Q: What surface of the target does this nanobody cover?

A: The target is a transposase from the Terrabacteria group, possibly just one domain of it. The nanobody covers parts of several helices and their adjoining loops, where hydrophobic and charged side chains mix. Every structure and outcome here is a prediction, and none comes from measurement.

Q: Here are the sequences, numbered straight along each chain rather than by an antibody scheme.

Target: MGKRLNEETRLQIVKEALAGIKVGVLARMYTIHPETIRGWIREHRDEITPDEIPLADEHVQELQRLQEVESRYEKAVKVLGEKELEIEILRELLKKKNPAYLKPTK

Starting binder: QVQLVESGGGLVQAGGSLRLSCAASGFTYNINIMAWYRQAPGKEREWVAAIFVEVDYTKYADSVKGRFTISRDNAKNTVYLQMNSLKPEDTAVYYCYVLGLRRYWGQGTQVTVSA

In silico complex, binder last:
Amino acid sequence: MGKRLNEETRLQIVKEALAGIKVGVLARMYTIHPETIRGWIREHRDEITPDEIPLADEHVQELQRLQEVESRYEKAVKVLGEKELEIEILRELLKKKNPAYLKPTK
Amino acid sequence: QVQLVESGGGLVQAGGSLRLSCAASGFTYNINIMAWYRQAPGKEREWVAAIFVEVDYTKYADSVKGRFTISRDNAKNTVYLQMNSLKPEDTAVYYCYVLGLRRYWGQGTQVTVSA
Repeated sequence: MGKRLNEETRLQIVKEALAGIKVGVLARMYTIHPETIRGWIREHRDEITPDEIPLADEHVQELQRLQEVESRYEKAVKVLGEKELEIEILRELLKKKNPAYLKPTK
Repeated sequence: QVQLVESGGGLVQAGGSLRLSCAASGFTYNINIMAWYRQAPGKEREWVAAIFVEVDYTKYADSVKGRFTISRDNAKNTVYLQMNSLKPEDTAVYYCYVLGLRRYWGQGTQVTVSA
């Protein structure tokens, strides 16, 4: 049987999710399996109104900023991967025409 | 500059319908909650309907369930409130609310429901 968080902490995590923090970010921050958090969201979302969302809270603002940084990182990694694939395609085309011009990069 | 522009208010007879719109502009980050509040004369501002964007969940106050529908147009960053079967008790200034990194409020649009 795994460790259980008290009701207050579970409700706080659900409120952070309703405030727009992705479940993946919450799962990593609190070291909780994402499906556990999704279950808490389904259980508690009917109990929470927009007035109860912790607003102007520096904690929530920091989680939103962390989420934005992570999103930018993921996009940057994707673009790098696409560019690396494009470079490999161009190298193959150059090999077919003139292999002596190719210089490997690391 | 963040702006919320409300429209669609007015005078309507009981049993009638109105559709409120709120166009959100100037946001450089994700919008996390879109909602409508209302304030009747002599009363505190109260929540009416909300969309919790990340969890894709929509919630209504008990007083408007079955009569009001909140929706959004993802392409236009616009939130709507379709108000059907209007009652004199629905008379209020209706405010658009958006939560991004901060809370933002519209200036309000008057809805008046005559008997």

What does N32D in the binder's CDR1 do?

A: The modelled interaction gets much weaker. Binder Asn32 lies against target Ala19 and Gly20 and hydrogen-bonds to the Ala19 backbone. With aspartate, no reliable binding arrangement emerges. A negative charge that cannot donate a hydrogen bond probably suits this spot poorly.

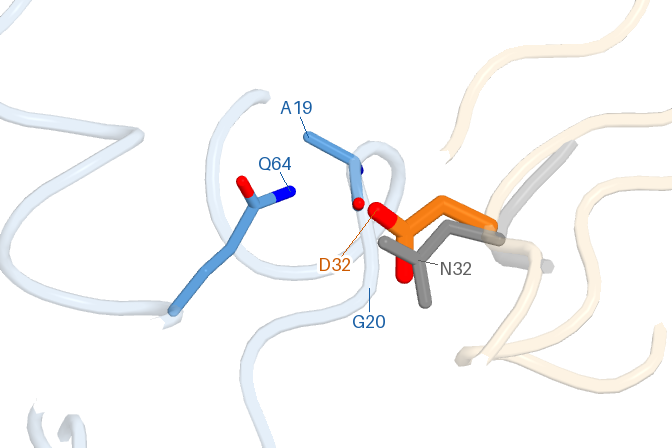
N32D overlaid on the earlier pose, with the old side chain gray, the new one orange, and target Ala19, Gly20 and Gln64 blue. Only one of the repeated predictions is pictured each time, with dashes for its possible hydrogen bonds; the text goes by what most predictions agree on, which may be fewer bonds.

Q: And V55L in CDR2?

A: This weakens the modelled interaction. Binder Val55 touches target Ala17 and Ile41, and leucine reaches target Leu18 too, but binder Asn32 loses its backbone hydrogen bond. The larger side chain may nudge neighbouring loops out of place.

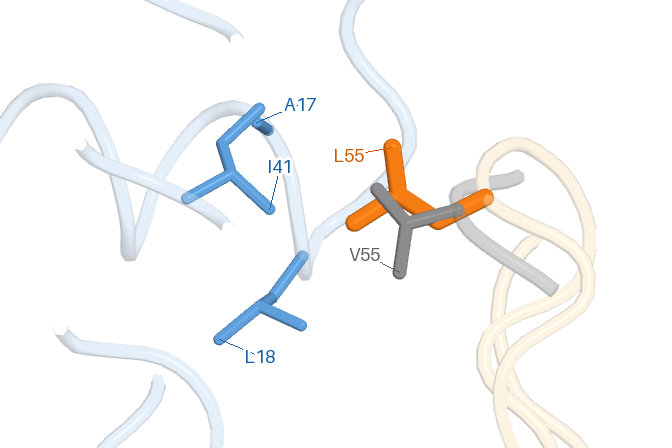
V55L beside target Ala17, Leu18 and Ile41.

Q: What about Y57F and T58I in CDR2, with L101R in CDR3?

A: The modelled interaction gets stronger, making this mutant the best design so far. Binder Phe57 gives up tyrosine's hydrogen bond to target Asp46 but rests against both Arg45 and Asp46. Binder position 58 stays off the interface. Binder Arg101 trades leucine's contact with target Gln64 for a salt bridge to Glu68, and binder Arg103 gains a hydrogen bond to the target's Ile53 backbone. The charge pairing may help, though no substitution is isolated.

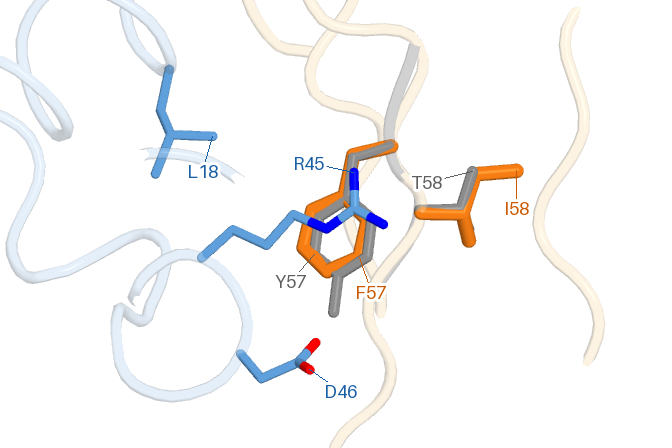
Y57F and T58I with target Leu18, Arg45 and Asp46.

Q: Building on that, how do E54Q, L99I and R102H fare?

A: They give a weaker modelled interaction. In CDR2, binder Glu54 touches target Gly20 and Lys22, while glutamine keeps only Gly20. In CDR3, Ile99 meets target Leu55, where leucine grazed Ala19 and Ile53, and binder His102 newly brushes that same Leu55. Removing a negative charge beside the lysine could outweigh those gains.

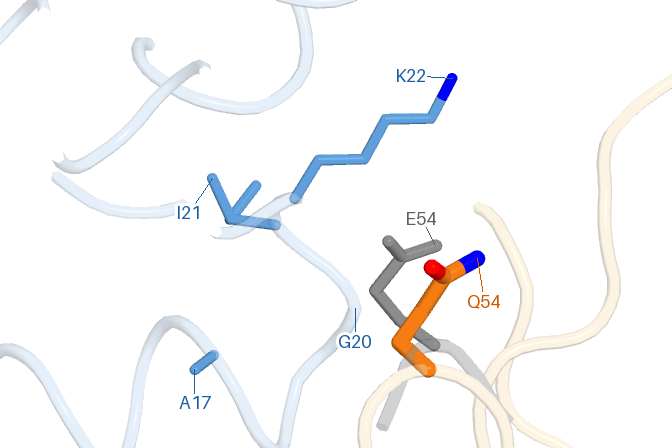
E54Q near target Ala17, Gly20, Ile21 and Lys22.

Q: What happens with F52Y, F57L and R101K?

A: The modelled interaction weakens sharply. Beforehand, binder Phe52 in CDR2 sits against target Leu18, Pro50 and Ile53, binder Phe57 covers target Arg45 and Asp46, and binder Arg101 pairs with target Glu68. The mutant has no dependable placement, so its contacts cannot identify a cause.

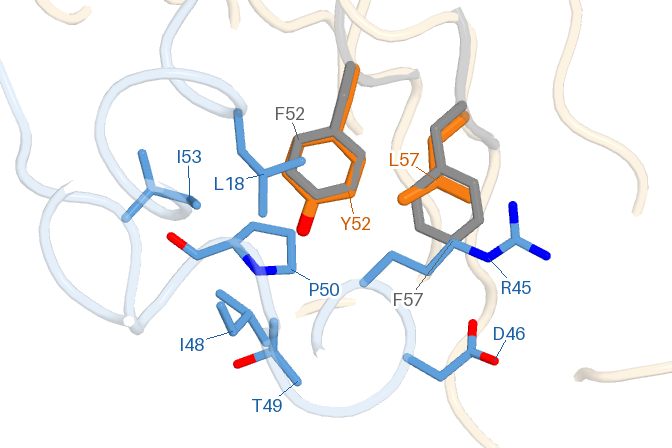
F52Y and F57L among target Leu18, Arg45, Asp46, Pro50 and Ile53.

Q: And V55H, F57W and R101T?

A: Again the modelled interaction is far weaker, with no trustworthy complex. Larger rings replace the binder's valine at target Ala17 and its phenylalanine at target Arg45 and Asp46, while threonine cannot form a salt bridge with target Glu68. Crowding and lost charge are both plausible causes.

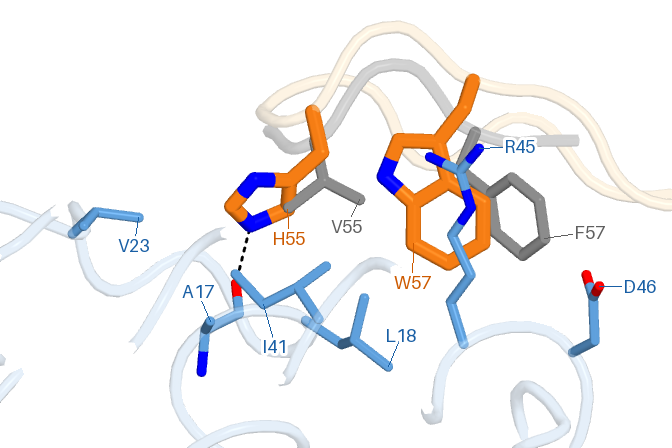
V55H and F57W near target Ala17, Leu18, Ile41, Arg45 and Asp46.

Q: How about I33V, F52Y and E54D?

A: Together they leave the modelled interaction much weaker. Binder Ile33 in CDR1 leans on target Ile53, whereas valine only skims Ile53 and Leu18. Binder Asp54 keeps target Gly20 but loses Lys22. Binder Tyr52 retains phenylalanine's contacts and adds a hydrogen bond to the target's Ile48 backbone. The two shortened side chains look the likelier problem.

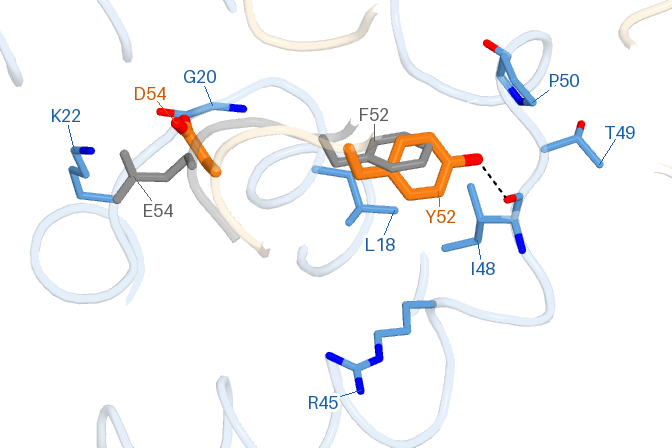
F52Y and E54D with target Leu18, Gly20, Lys22, Ile48 and Pro50.

Q: What does L99T do alone?

A: It strengthens the modelled interaction and is carried into the best design so far. Binder Leu99 only grazes target Ala19 and Ile53, while threonine settles against target Leu55, although binder Arg103 loses its backbone hydrogen bond. A compact side chain may fit better here.

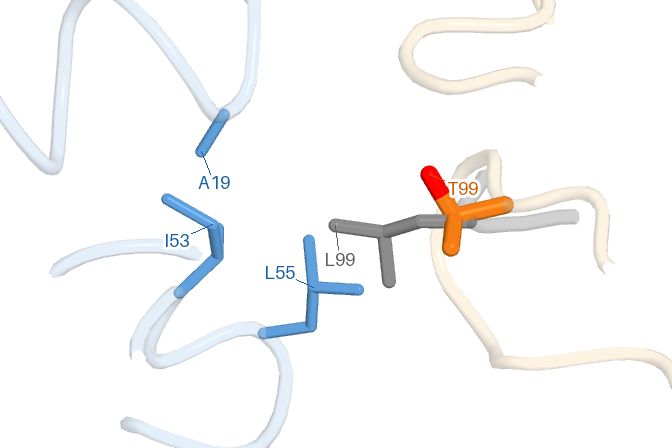
L99T beside target Ala19, Ile53 and Leu55.

Q: What comes of adding N30D, F52Y and G100S?

A: A stronger modelled interaction results, and all three join the best design so far. Binder Tyr52 keeps target Leu18 and Ile53, loses Pro50, and hydrogen-bonds to the Ile48 backbone, which phenylalanine's ring cannot do. Binder position 30 in CDR1 stays clear of the target, and binder Ser100 drops glycine's faint contacts with target Leu55 and Gln64. Binder Lys59 also gains a salt bridge to target Asp46. The new polar bonds may explain the gain, but tyrosine appears in weaker mutants too and cannot take sole credit.

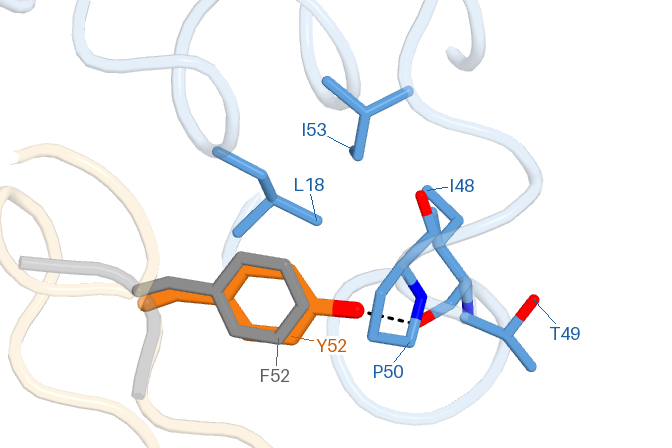
F52Y among target Leu18, Ile48, Thr49, Pro50 and Ile53.

Q: And Y52N, E54D and F57G?

A: The modelled interaction becomes far weaker, and no credible arrangement remains. The binder loses one ring at target Leu18 and Ile53 and another at target Arg45 and Asp46. Its Glu54, now salt-bridged to target Lys22, is also shortened. Together these probably strip too much from CDR2.

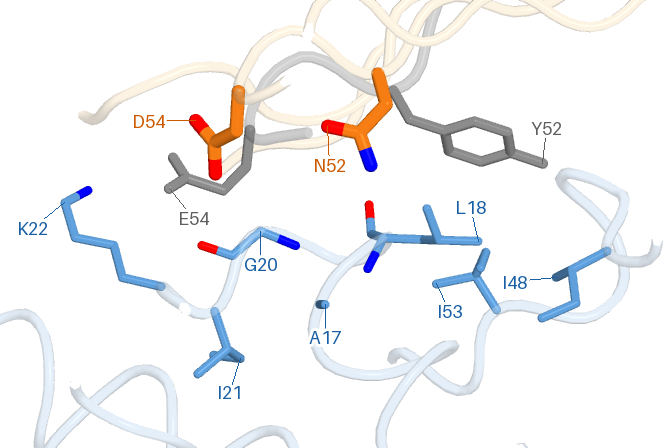
Y52N and E54D overlaid on the earlier pose, with target Leu18, Gly20, Lys22, Ile48 and Ile53.

Q: What about F57A by itself?

A: Alanine makes the modelled interaction weaker. It still touches target Arg45 but not Asp46, and binder Lys59 loses its salt bridge to that aspartate. The ring seems to supply coverage that a methyl group cannot.

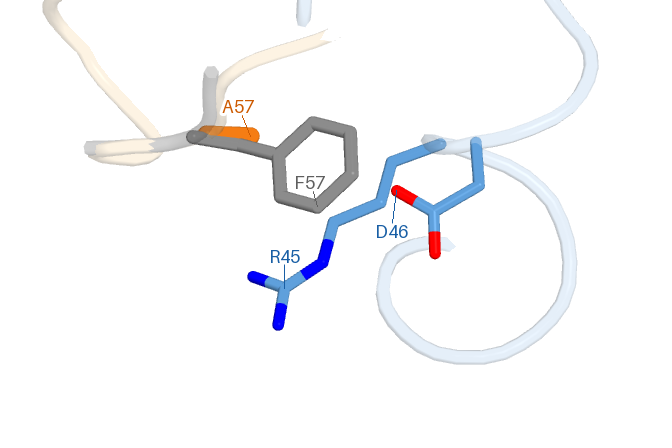
F57A beside target Arg45 and Asp46.

Q: And T99Q?

A: The modelled interaction gets weaker. Binder Gln99 keeps threonine's contact with target Leu55, and both it and binder Asn32 gain hydrogen bonds to the target's Ala19 backbone. However, the salt bridge from binder Lys59 to target Asp46 disappears. The longer side chain may shift the binder, so extra hydrogen bonds need not help.

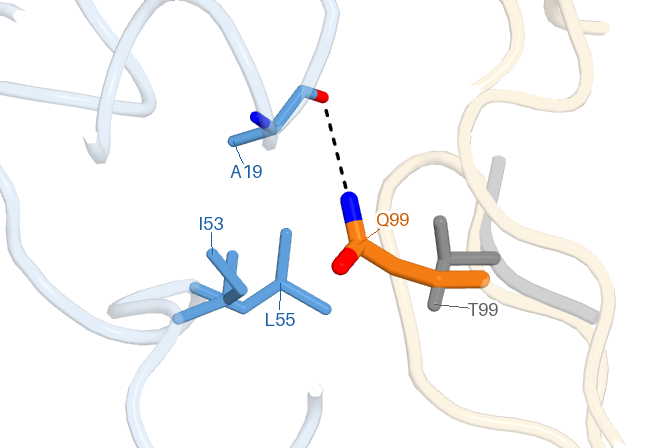
T99Q near target Ala19, Ile53 and Leu55.

Q: How do D30S, M34L and F57Y compare?

A: The modelled interaction is essentially unchanged, so the best design so far stands. Binder positions 30 and 34, both in CDR1, have no lasting hold on the target before or after. Binder Tyr57 covers target Arg45 and Asp46 as phenylalanine does, adding a hydrogen bond to Asp46.

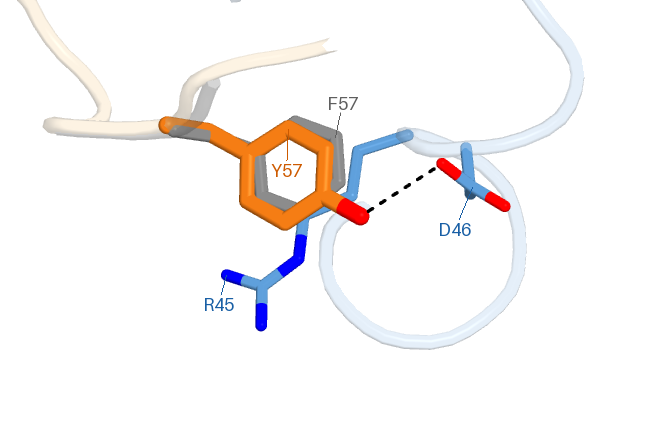
F57Y with target Arg45 and Asp46.

Q: What about Y29K, E54W and T99H?

A: This mutant's modelled interaction is weaker. In CDR1, Lys29 turns tyrosine's contact with target Glu68 into a salt bridge. Binder Trp54 still touches target Gly20 and Lys22 but forfeits that lysine's salt bridge, and binder His99 stays against target Leu55. Binder Asn32 gains hydrogen bonds to the target backbone, while binder Val55 slips off target Ala17. Lost charge at 54 or added bulk could be responsible.

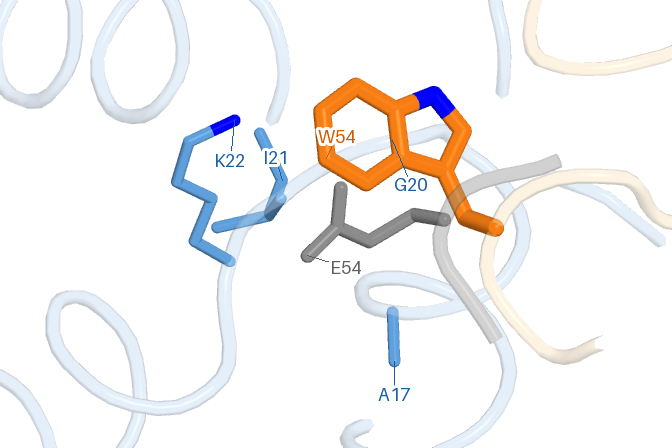
E54W near target Ala17, Gly20, Ile21 and Lys22.

Q: And F57Y alone?

A: The modelled interaction holds about steady, and phenylalanine stays. Either ring covers target Arg45 and Asp46. Tyrosine's hydrogen bond to Asp46 brings no evident benefit, perhaps because it only replaces bonds to water.

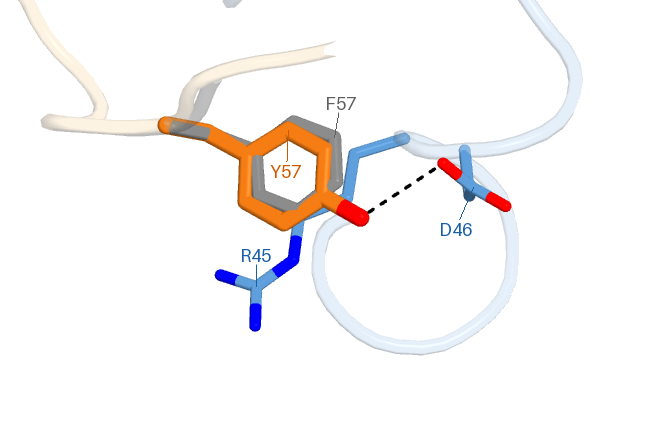
The single substitution F57Y beside target Arg45 and Asp46.

Q: What do N32L, I33V and V55F do?

A: They weaken the modelled interaction greatly. Binder Leu32 keeps asparagine's contacts with target Ala19 and Gly20, and binder Phe55 keeps valine's with target Ala17, Leu18 and Ile41. But binder Val33 meets target Pro50 instead of Ile53, and binder Glu54 loses its contacts with target Gly20 and Lys22. This suggests a shifted binder, with no single substitution clearly responsible.

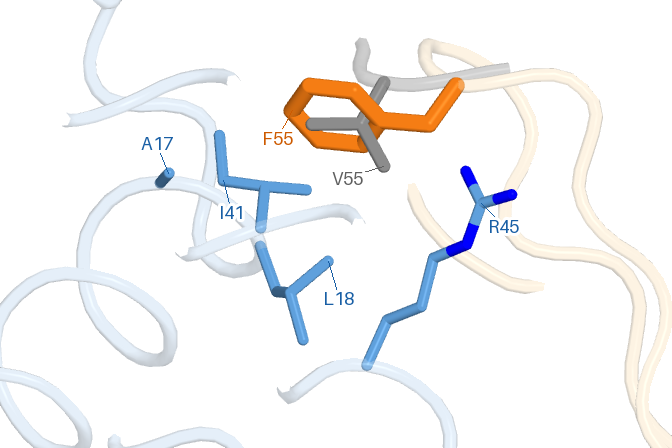
V55F among target Ala17, Leu18, Ile41 and Arg45.

Q: Which design is best overall?

A: The one carrying N30D, F52Y, Y57F, T58I, L99T, G100S and L101R. Its modelled interaction is much stronger than the starting binder's, and its interface is confidently predicted.

Final binder: QVQLVESGGGLVQAGGSLRLSCAASGFTYDINIMAWYRQAPGKEREWVAAIYVEVDFIKYADSVKGRFTISRDNAKNTVYLQMNSLKPEDTAVYYCYVTSRRRYWGQGTQVTVSA

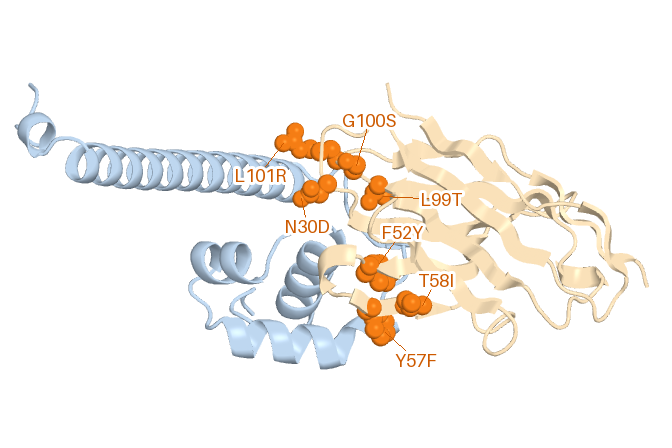
The whole final complex, with the target pale blue, the binder pale orange and side chains that differ from the start as orange spheres.

Q: What does this target want from a binder?

A: The predictions favor an aromatic-rich CDR2. Binder Tyr52 covers target Leu18 and Ile53 and bonds to the Ile48 backbone, while phenylalanine or tyrosine at binder position 57 covers target Arg45 and Asp46. Compact Val55 on the binder suits the hydrophobic patch of target Ala17, Leu18 and Ile41. Binder Glu54 and Lys59 supply opposite charges for target Lys22 and Asp46.

Elsewhere, they favor binder Asn32 beside target Ala19, binder Ile33 against target Ile53, and binder Thr99 against target Leu55. Binder Arg101 arrives with a gain, but in the final model it touches target Gln64 without the Glu68 salt bridge. The binder's framework Tyr37 and Trp47 hold the target's Thr49 to Asp51 stretch, though neither is varied.

On the binder, the predictions disfavor aspartate at 32, alanine at 57, glutamine at 99 and extra bulk at 55. Shortening Ile33 or replacing Glu54 also looks costly, although those substitutions only appear alongside others.